# Fitting an antibody to a DUF7718 protein

The target is a bacterial DUF7718 domain-containing protein. Its site combines one face of a helix with neighbouring strands.

Target sequence: MVQYETKIGDRWYPVVRYDTAHGVAHKDVLNHRGLREKVMLGEMDYKEALNLADADIRENWTSYKAQFLRRMGK

Starting antibody Fv: VH: EVQLQESGTELVKPGASVKISCKASGYTSRLYAMHWVKQRPEQGLEWIGYIFPGLGIIKYNEKFKVKATLTADQSSSTAYMQLNSLTSEDSAVYFCKRFHIIRIADDYWGQGTTLTVSS VL: DIELTQSPSSLSASLGGKVTITCKASQDISDLLGWYQHKPGKGPRLLIHYASSLAPGIPSRFRGSGSGRDYSFSISNLEGGDIATYYCLQHLPLHTFGGGTKLEIK

Structure prediction before any mutation:
Amino acid sequence: MVQYETKIGDRWYPVVRYDTAHGVAHKDVLNHRGLREKVMLGEMDYKEALNLADADIRENWTSYKAQFLRRMGK
Amino acid sequence: EVQLQESGTELVKPGASVKISCKASGYTSRLYAMHWVKQRPEQGLEWIGYIFPGLGIIKYNEKFKVKATLTADQSSSTAYMQLNSLTSEDSAVYFCKRFHIIRIADDYWGQGTTLTVSS
Amino acid sequence: DIELTQSPSSLSASLGGKVTITCKASQDISDLLGWYQHKPGKGPRLLIHYASSLAPGIPSRFRGSGSGRDYSFSISNLEGGDIATYYCLQHLPLHTFGGGTKLEIK
């Protein structure tokens, strides 16, 4: 499992999570209520899923943070 | 702007092999896959497989797993598909398609490569 | 793997009319469905992604709807430039195409 978290105030929130079970990878997109979107990515071994997660998080974490903050409603 | 340029039309004999190229221009990312698609008038569009060159991920439609081999050269932003043991059933138009796994509206197609396998 | 059953295989309609095409998946694909227009001599063109979202630059007379396994696509105010073959496509995890729908305008 690979997870991007953001700190808002003094709390850490999971924002995006990559996981694999039985050789099938998925991505979870979370909000502050834990509400999520699940994207099935298909057959990937652990190394493939890790490489994908790393690429996604490194390229997009600022967009993920901005979307997460917008959904919080303030 | 992204553009995909495929190699030219091929006329080949049965039993031969061919290697089709697809060069991408513009912005690149490890999150882009190159997909390959076969088009025949009566069979429509069939997905062959994809390659993520920056991630080292390659997946095939089981139907094409023996027929096709996908490779890529990241330094030239070029993807390749080799088709082996050609028969008349391999005569088709072959498209490359660049797909972003996150921004799925970020969708670009090559112009198509016509392959004719004749005796 | 997932199969997409697209209906009908062909349509004939009048200029200014409306057509509807359906796509049924063999299992739930969670709105990860695109609709494509394909004209001879060109690569396919993405019209709709995420089942109902217009791709950039696509006019709103193209519409997509549905969820789970059952999806629909419509073209309103048909124009001569809409003569094409239309495909549904599952975008993830693998690309699975529907059988296509050939649109003719009389």
């Amino acid at each position: 499992m690979v997870q991007y978290e953001t700190k808002i105030g003094d709390r850490w929130y999971p924002v995006v999570r990559y996981d694999t079970a039985h050789g099938v990878a998925h991505k979870d997109v979370l909000n502050h209520r834990g509400l999520r979107e699940k994207v099935m990515l298909g057959e990937m071994d652990y190394k493939e899923a890790l490489n994908l997660a790393d690429a996604d998080i490194r390229e997009n974490w600022t967009s993920y943070k901005a979307q997460f903050l917008r959904r919080m409603g303030k | 702007e992204v553009q995909l340029q495929e190699s030219g039309t091929e006329l080949v004999k049965p039993g031969a092999s061919v290697k089709i190229s697809c060069k991408a221009s513009g912005y690149t990312s490890r999150l882009y896959a190159m997909h390959w698609v076969k088009q025949r008038p009566e069979q429509g569009l069939e997905w062959i497989g994809y390659i993520f060159p920056g991630l080292g991920i390659i997946k095939y439609n089981e139907k094409f797993k023996v027929k096709a081999t996908l490779t890529a050269d990241q330094s030239s932003s070029t993807a390749y598909m080799q088709l082996n043991s050609l028969t008349s059933e391999d005569s088709a138009v072959y498209f490359c398609k660049r797909f972003h796994i996150i921004r799925i509206a970020d969708d670009y197609w090559g112009q198509g490569t016509t392959l004719t396998v004749s005796s | 793997d997932i199969e997409l059953t697209q209906s009908p295989s062909s349509l004939s309609a009048s200029l200014g009319g409306k057509v509807t095409i359906t796509c049924k998946a063999s299992q739930d694909i969670s709105d990860l469905l695109g609709w494509y227009q394909h004209k001879p001599g060109k690569g396919p063109r993405l019209l709709i992604h995420y089942a109902s979202s217009l791709a950039p630059g696509i006019p709103s007379r193209f519409r997509g709807s549905g969820s789970g396994r059952d999806y629909s696509f419509s073209i309103s105010n048909l124009e001569g430039g809409d003569i094409a073959t239309y495909y549904c496509l599952q975008h993830l995890p693998l690309h699975t195409f529907g059988g296509g729908t050939k649109l003719e305008i009389k």

The structures and binding outcomes here are predictions, with no measurements behind them. Numbering is sequential along each chain. Antibody residues are marked VH or VL, and unmarked residues are the target's. Each trial is made from, and compared with, the best design so far, which changes only when a variant ranks higher.

## The loops around the site

Problem 1. VH Ile102 rests against Asp56, VL Tyr50 grazes Glu37, VL Leu92 brushes Val39 and Met40, and VH Tyr50 has no lasting contact. How does VH Y50E + VH I102V + VL Y50N + VL L92Q fare?

Solution. It ranks lower. No reliable complex emerges, so no single substitution can be blamed.

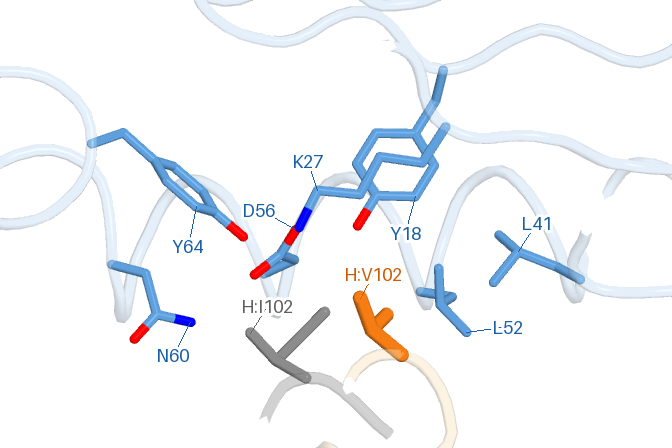
VH I102V near Tyr18, Lys27 and Asp56, with the old side chain gray, the new one orange and target residues blue. Each close-up shows one of several predicted models, with close polar atoms joined by dashes; the discussion ignores those that don't recur across predictions.

Problem 2. VH Arg103 makes no consistent target contact. What does VH R103F do?

Solution. It is predicted to impair binding severely, leaving the antibody's placement uncertain. Direct contacts do not explain why.

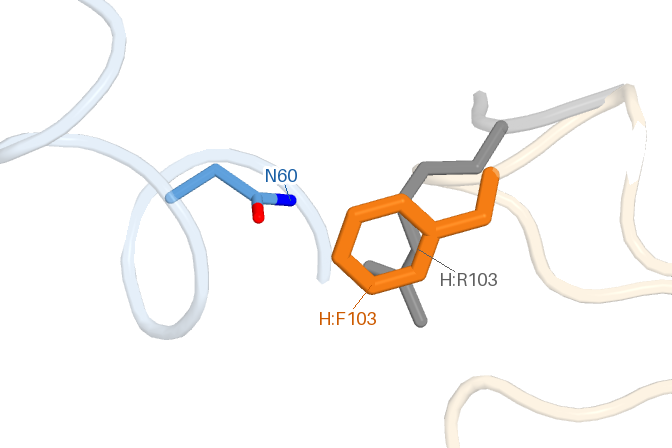
VH R103F near Asn60, overlaid on the earlier pose.

Problem 3. VH Leu55 lies against Asn51 and Leu52, with a backbone hydrogen bond to Asn51, while VL Tyr50 grazes Glu37. What follows from VH L55A + VL Y50F?

Solution. The variant is a far poorer predicted binder, with no dependable pose. Alanine may be too short to cover the helix, though its effect is not isolated.

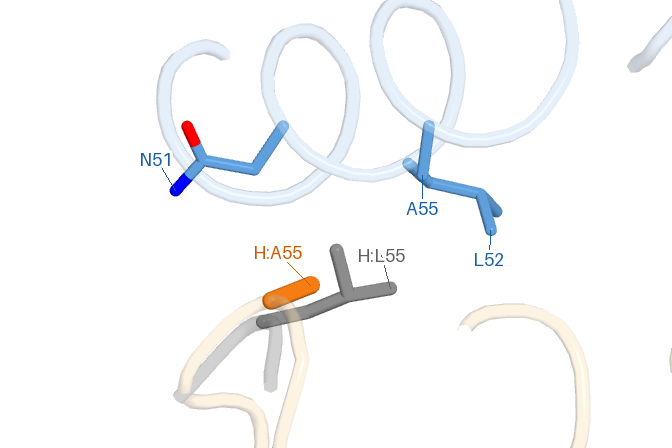
VH L55A beside Asn51, Leu52 and Ala55.

Problem 4. VL Pro93 sits against Leu41 and Gly42 on a target strand. How does VL P93I compare?

Solution. It ranks higher and is carried forward. The isoleucine contacts Glu43, VL Leu32 meets Met40, and VL Leu92 forms a backbone-to-backbone hydrogen bond with Glu43. Removing proline's ring probably frees the loop to pair with the strand.

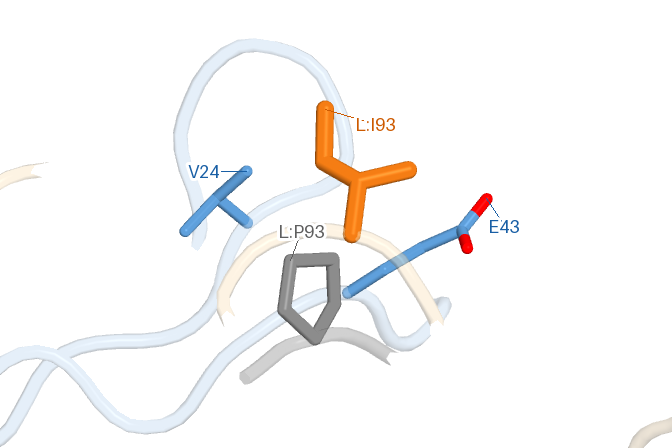
VL P93I near Val24 and Glu43, with the old binder overlaid on the new pose.

## The helix face and its neighbouring strand

Problem 5. VH Leu55 contacts Asn51 and Leu52, VH Ile57 meets Glu48, VH Ile101 touches Leu52, and VL Leu94 skims Glu43. What about VH L55V + VH I57V + VH I101N + VL L94Y?

Solution. This ranks far lower. The antibody shifts, moving VH Val55 off Leu52 toward Lys47. VH Asn101 hydrogen-bonds to the Leu41 backbone, but VH Lys59 loses its salt bridge to Glu48. Smaller or more polar side chains may seat less well around Leu52.

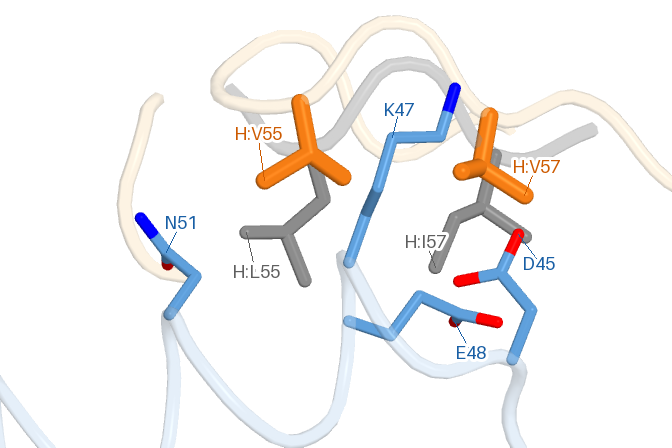
VH L55V + VH I57V near Lys47, Glu48 and Asn51, with the old binder overlaid on the new pose.

Problem 6. VH Arg30 pairs with Asp54 and touches Ala55, close to the like-charged Arg58. VH Leu31 contacts Asp56 and Glu59, VH Ile101 meets Leu52, and VL Leu92 engages Val24 and Glu43. Where does VH R30K + VH L31M + VH I101G + VL L92S rank?

Solution. It ranks much lower and cannot be placed reliably. Glycine and serine remove nonpolar bulk, one plausible cause.

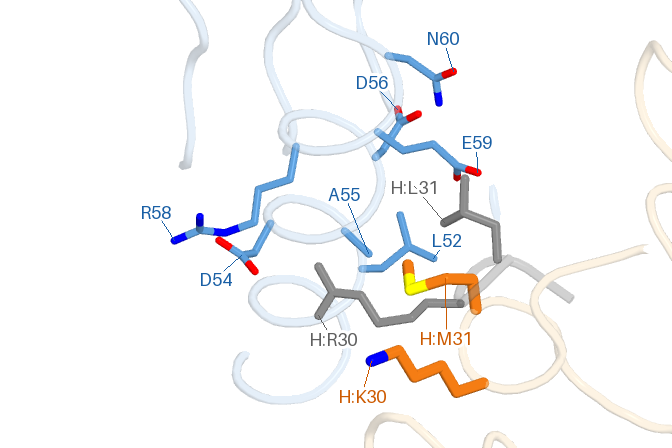
VH R30K + VH L31M near Asp54, Asp56 and Glu59, overlaid on the earlier pose.

Problem 7. VH Lys59 pairs with Glu48, while VL Leu92, VL Ile93 and, faintly, VL Leu94 touch Glu43. What happens with VH K59M + VL L92H + VL I93L + VL L94W?

Solution. A much poorer predicted binder results, its pose unresolved. Methionine cannot form the salt bridge, but the altered VL loop could also contribute.

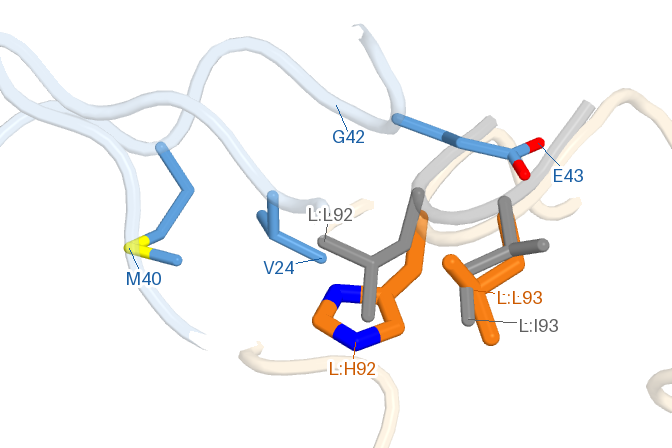
VL L92H + VL I93L near Val24 and Glu43, overlaid on the earlier pose.

Problem 8. VH Arg30 contacts Asp54 and Ala55, and VL Leu94 skims Glu43. What is the effect of VH R30P + VL L94K?

Solution. The pair is predicted to impair binding greatly, and no clear complex forms. Proline removes a charge and restricts the backbone, either of which might matter.

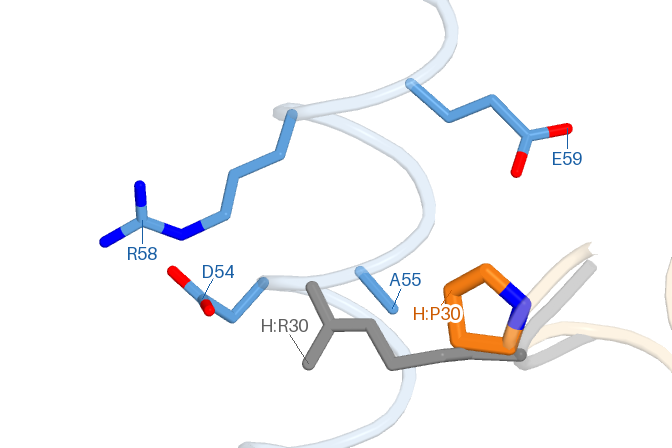
VH R30P near Asp54, Ala55, Arg58 and Glu59.

Problem 9. VH Ile101 leans on Leu52. How does VH I101P fare?

Solution. It ranks about the same and is not kept. Proline touches Met44 and Leu52, suggesting that another compact nonpolar residue can fill this spot.

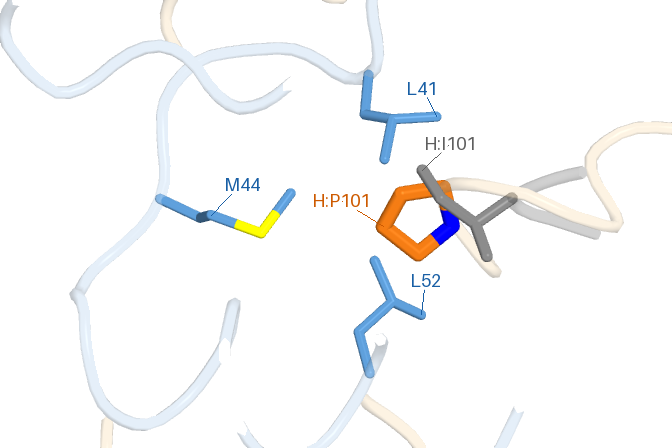
VH I101P among Leu41, Met44 and Leu52.

Problem 10. VH Arg30 pairs with Asp54, and VL His91 just reaches Gly42. What does VH R30W + VL H91S bring?

Solution. The design ranks far lower, without a trustworthy pose. Bulky, neutral tryptophan may suit this charged stretch of helix poorly, although the serine could share the blame.

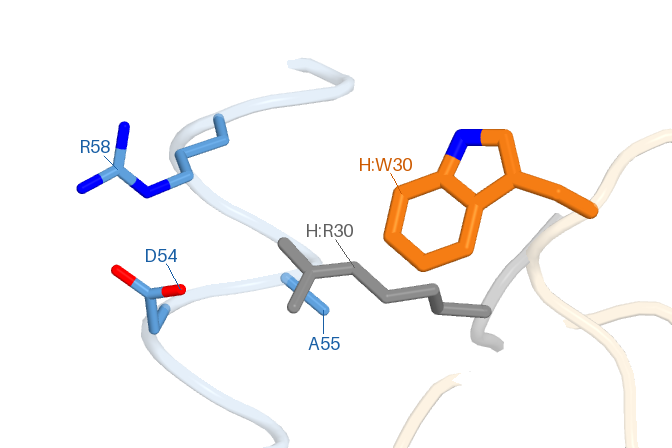
VH R30W near Asp54, Ala55 and Arg58, overlaid on the earlier pose.

Problem 11. VH Ser29 hydrogen-bonds to Glu59, and VH Lys59 pairs with Glu48. How does VH S29R + VH K59Y compare?

Solution. It is a far poorer predicted binder, of uncertain orientation. Disturbing polar contacts at both ends of the helix face is a likely reason.

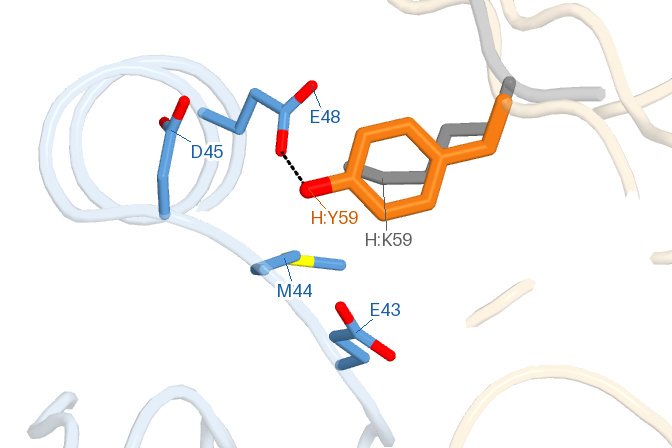
VH K59Y near Glu43, Asp45 and Glu48.

## The strand edge and the VH loops

Problem 12. VL Leu92 touches Val24 and bonds to the backbone of Glu43, a residue VL Ile93 also contacts. VH Phe52 and VL Leu33 lack stable target contacts. What about VH F52Y + VL L33F + VL L92Y + VL I93R?

Solution. The set is predicted to improve binding, and all of it is kept. VL Arg93 forms a salt bridge with Glu43, while VL Tyr92 lies against Val24 and Glu43 and retains the backbone bond. VH Tyr52 grazes Leu52, VL Phe33 stays out of contact, and VH Arg30 gains a salt bridge to Glu59. Charge pairing plausibly helps, but no substitution is tested alone.

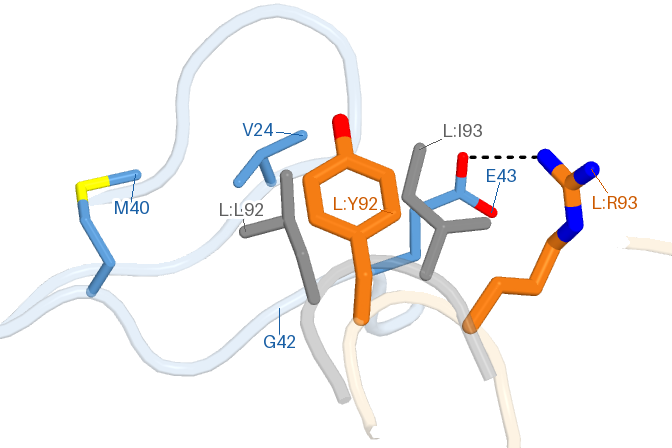
VL L92Y + VL I93R beside Val24, Gly42 and Glu43.

Problem 13. VH Leu31 now contacts Leu52 and Asp56, VH Leu55 meets Asn51 and Leu52, VH Ile57 touches Glu48, and VL Tyr92 covers Val24 and Glu43. Where does VH L31F + VH L55Y + VH I57L + VL Y92F rank?

Solution. It ranks lower. VL Phe92 preserves the strand contacts, but neither new VH ring rests on Leu52, and VH Arg30 loses its Ala55 contact and backbone bond to Glu59. The rings may fit the helix less well than leucines.

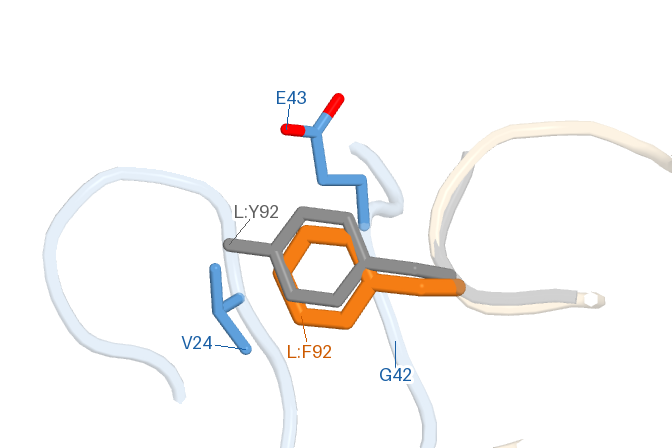
VL Y92F beside Val24, Gly42 and Glu43.

Problem 14. VH Ile57 and VH Lys59 engage Glu48, VL Tyr50 brushes Val39 and Met40, and VL Tyr92 covers Val24 and Glu43. What follows from VH I57N + VH K59Y + VL Y50S + VL Y92K?

Solution. The result is a poorer predicted binder. Glu48 gains a hydrogen bond from VH Tyr50 but loses its salt bridge and close packing. VL Lys92 keeps the backbone bond yet leaves Val24. These losses probably outweigh the gain.

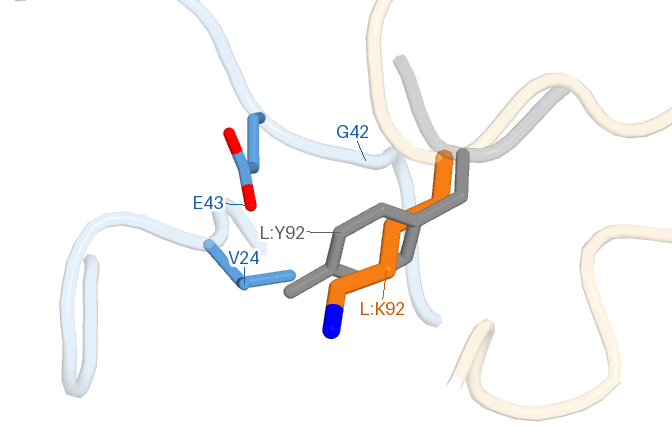
VL Y92K beside Val24, Gly42 and Glu43.

## CDR-H3 and its surroundings

Problem 15. Neither VH Phe99 nor VH Ile104 touches the target consistently. What does VH F99W + VH I104P do?

Solution. It gives a better predicted binder, and both substitutions stay. Neither new residue makes a lasting contact, but VH Ile102 now reaches Lys27. The pair may act indirectly by shaping the loop.

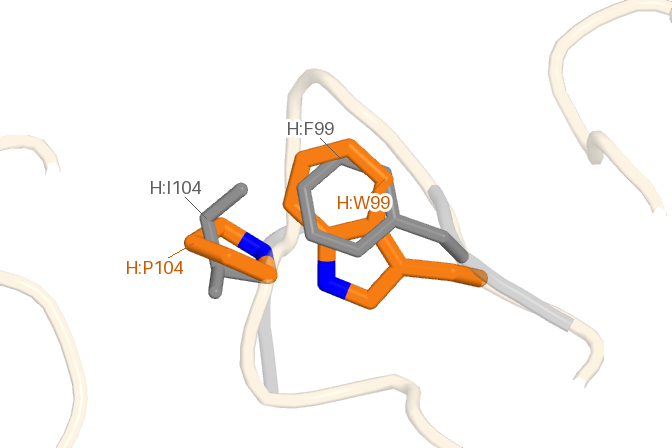
VH F99W + VH I104P, with no target residue close enough to draw.

Problem 16. VH Ser29 bonds to Glu59, VH Ile57 touches Glu48, VH Ile101 contacts Leu41 and Leu52, and VL Arg93 pairs with Glu43. How does VH S29D + VH I57P + VH I101Y + VL R93N fare?

Solution. It ranks far lower. VH Asp29 puts negative charge beside Glu59, VH Tyr101 trades Leu41 for Met44, and VL Asn93 offers Glu43 a hydrogen bond instead of a salt bridge. VH Lys59 also loses its bridge to Glu48. Poorer charge matching is a likely contributor.

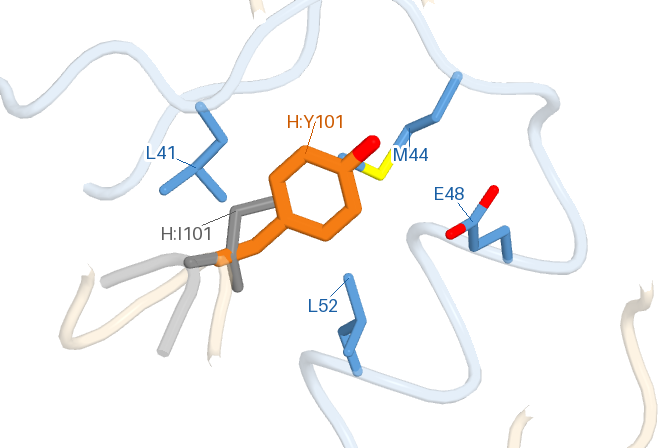
VH I101Y among Leu41, Met44, Glu48 and Leu52.

## The whole interface

The best design overall comes from trial 15 and ranks far higher than the start, with a confidently predicted interface. It carries VH F52Y + VH F99W + VH I104P + VL L33F + VL L92Y + VL P93R.

Final sequence: VH: EVQLQESGTELVKPGASVKISCKASGYTSRLYAMHWVKQRPEQGLEWIGYIYPGLGIIKYNEKFKVKATLTADQSSSTAYMQLNSLTSEDSAVYFCKRWHIIRPADDYWGQGTTLTVSS VL: DIELTQSPSSLSASLGGKVTITCKASQDISDLFGWYQHKPGKGPRLLIHYASSLAPGIPSRFRGSGSGRDYSFSISNLEGGDIATYYCLQHYRLHTFGGGTKLEIK

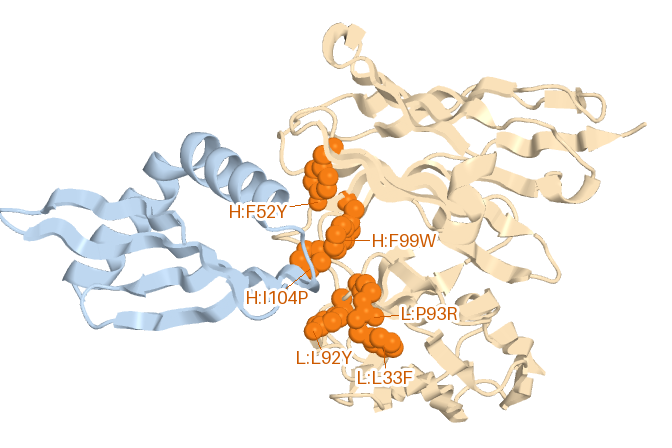
The final complex, with the target pale blue, the binder pale orange and side chains that differ from the start as orange spheres.

The predictions favor positive partners for the target's glutamates: VH Arg30 for Glu59, VH Lys59 for Glu48 and VL Arg93 for Glu43, with neutral VH Ser29 also bonding to Glu59. Around Leu52 they favor compact nonpolar side chains, namely VH Leu31, VH Leu55 and isoleucine or proline at VH 101, flanked by VH Ile57 and VH Ile102. At the strand, they favor a loop that bonds to the Glu43 backbone, with VL Tyr92 covering Val24. VH Trp99 and VH Pro104 together appear to support the interface indirectly.

They disfavor proline at VL 93 and phenylalanine at VH 103. Less certainly, since these changes come in combinations, they also argue against removing the salt bridges, placing an acid beside Glu59, and shrinking or enlarging VH Leu55.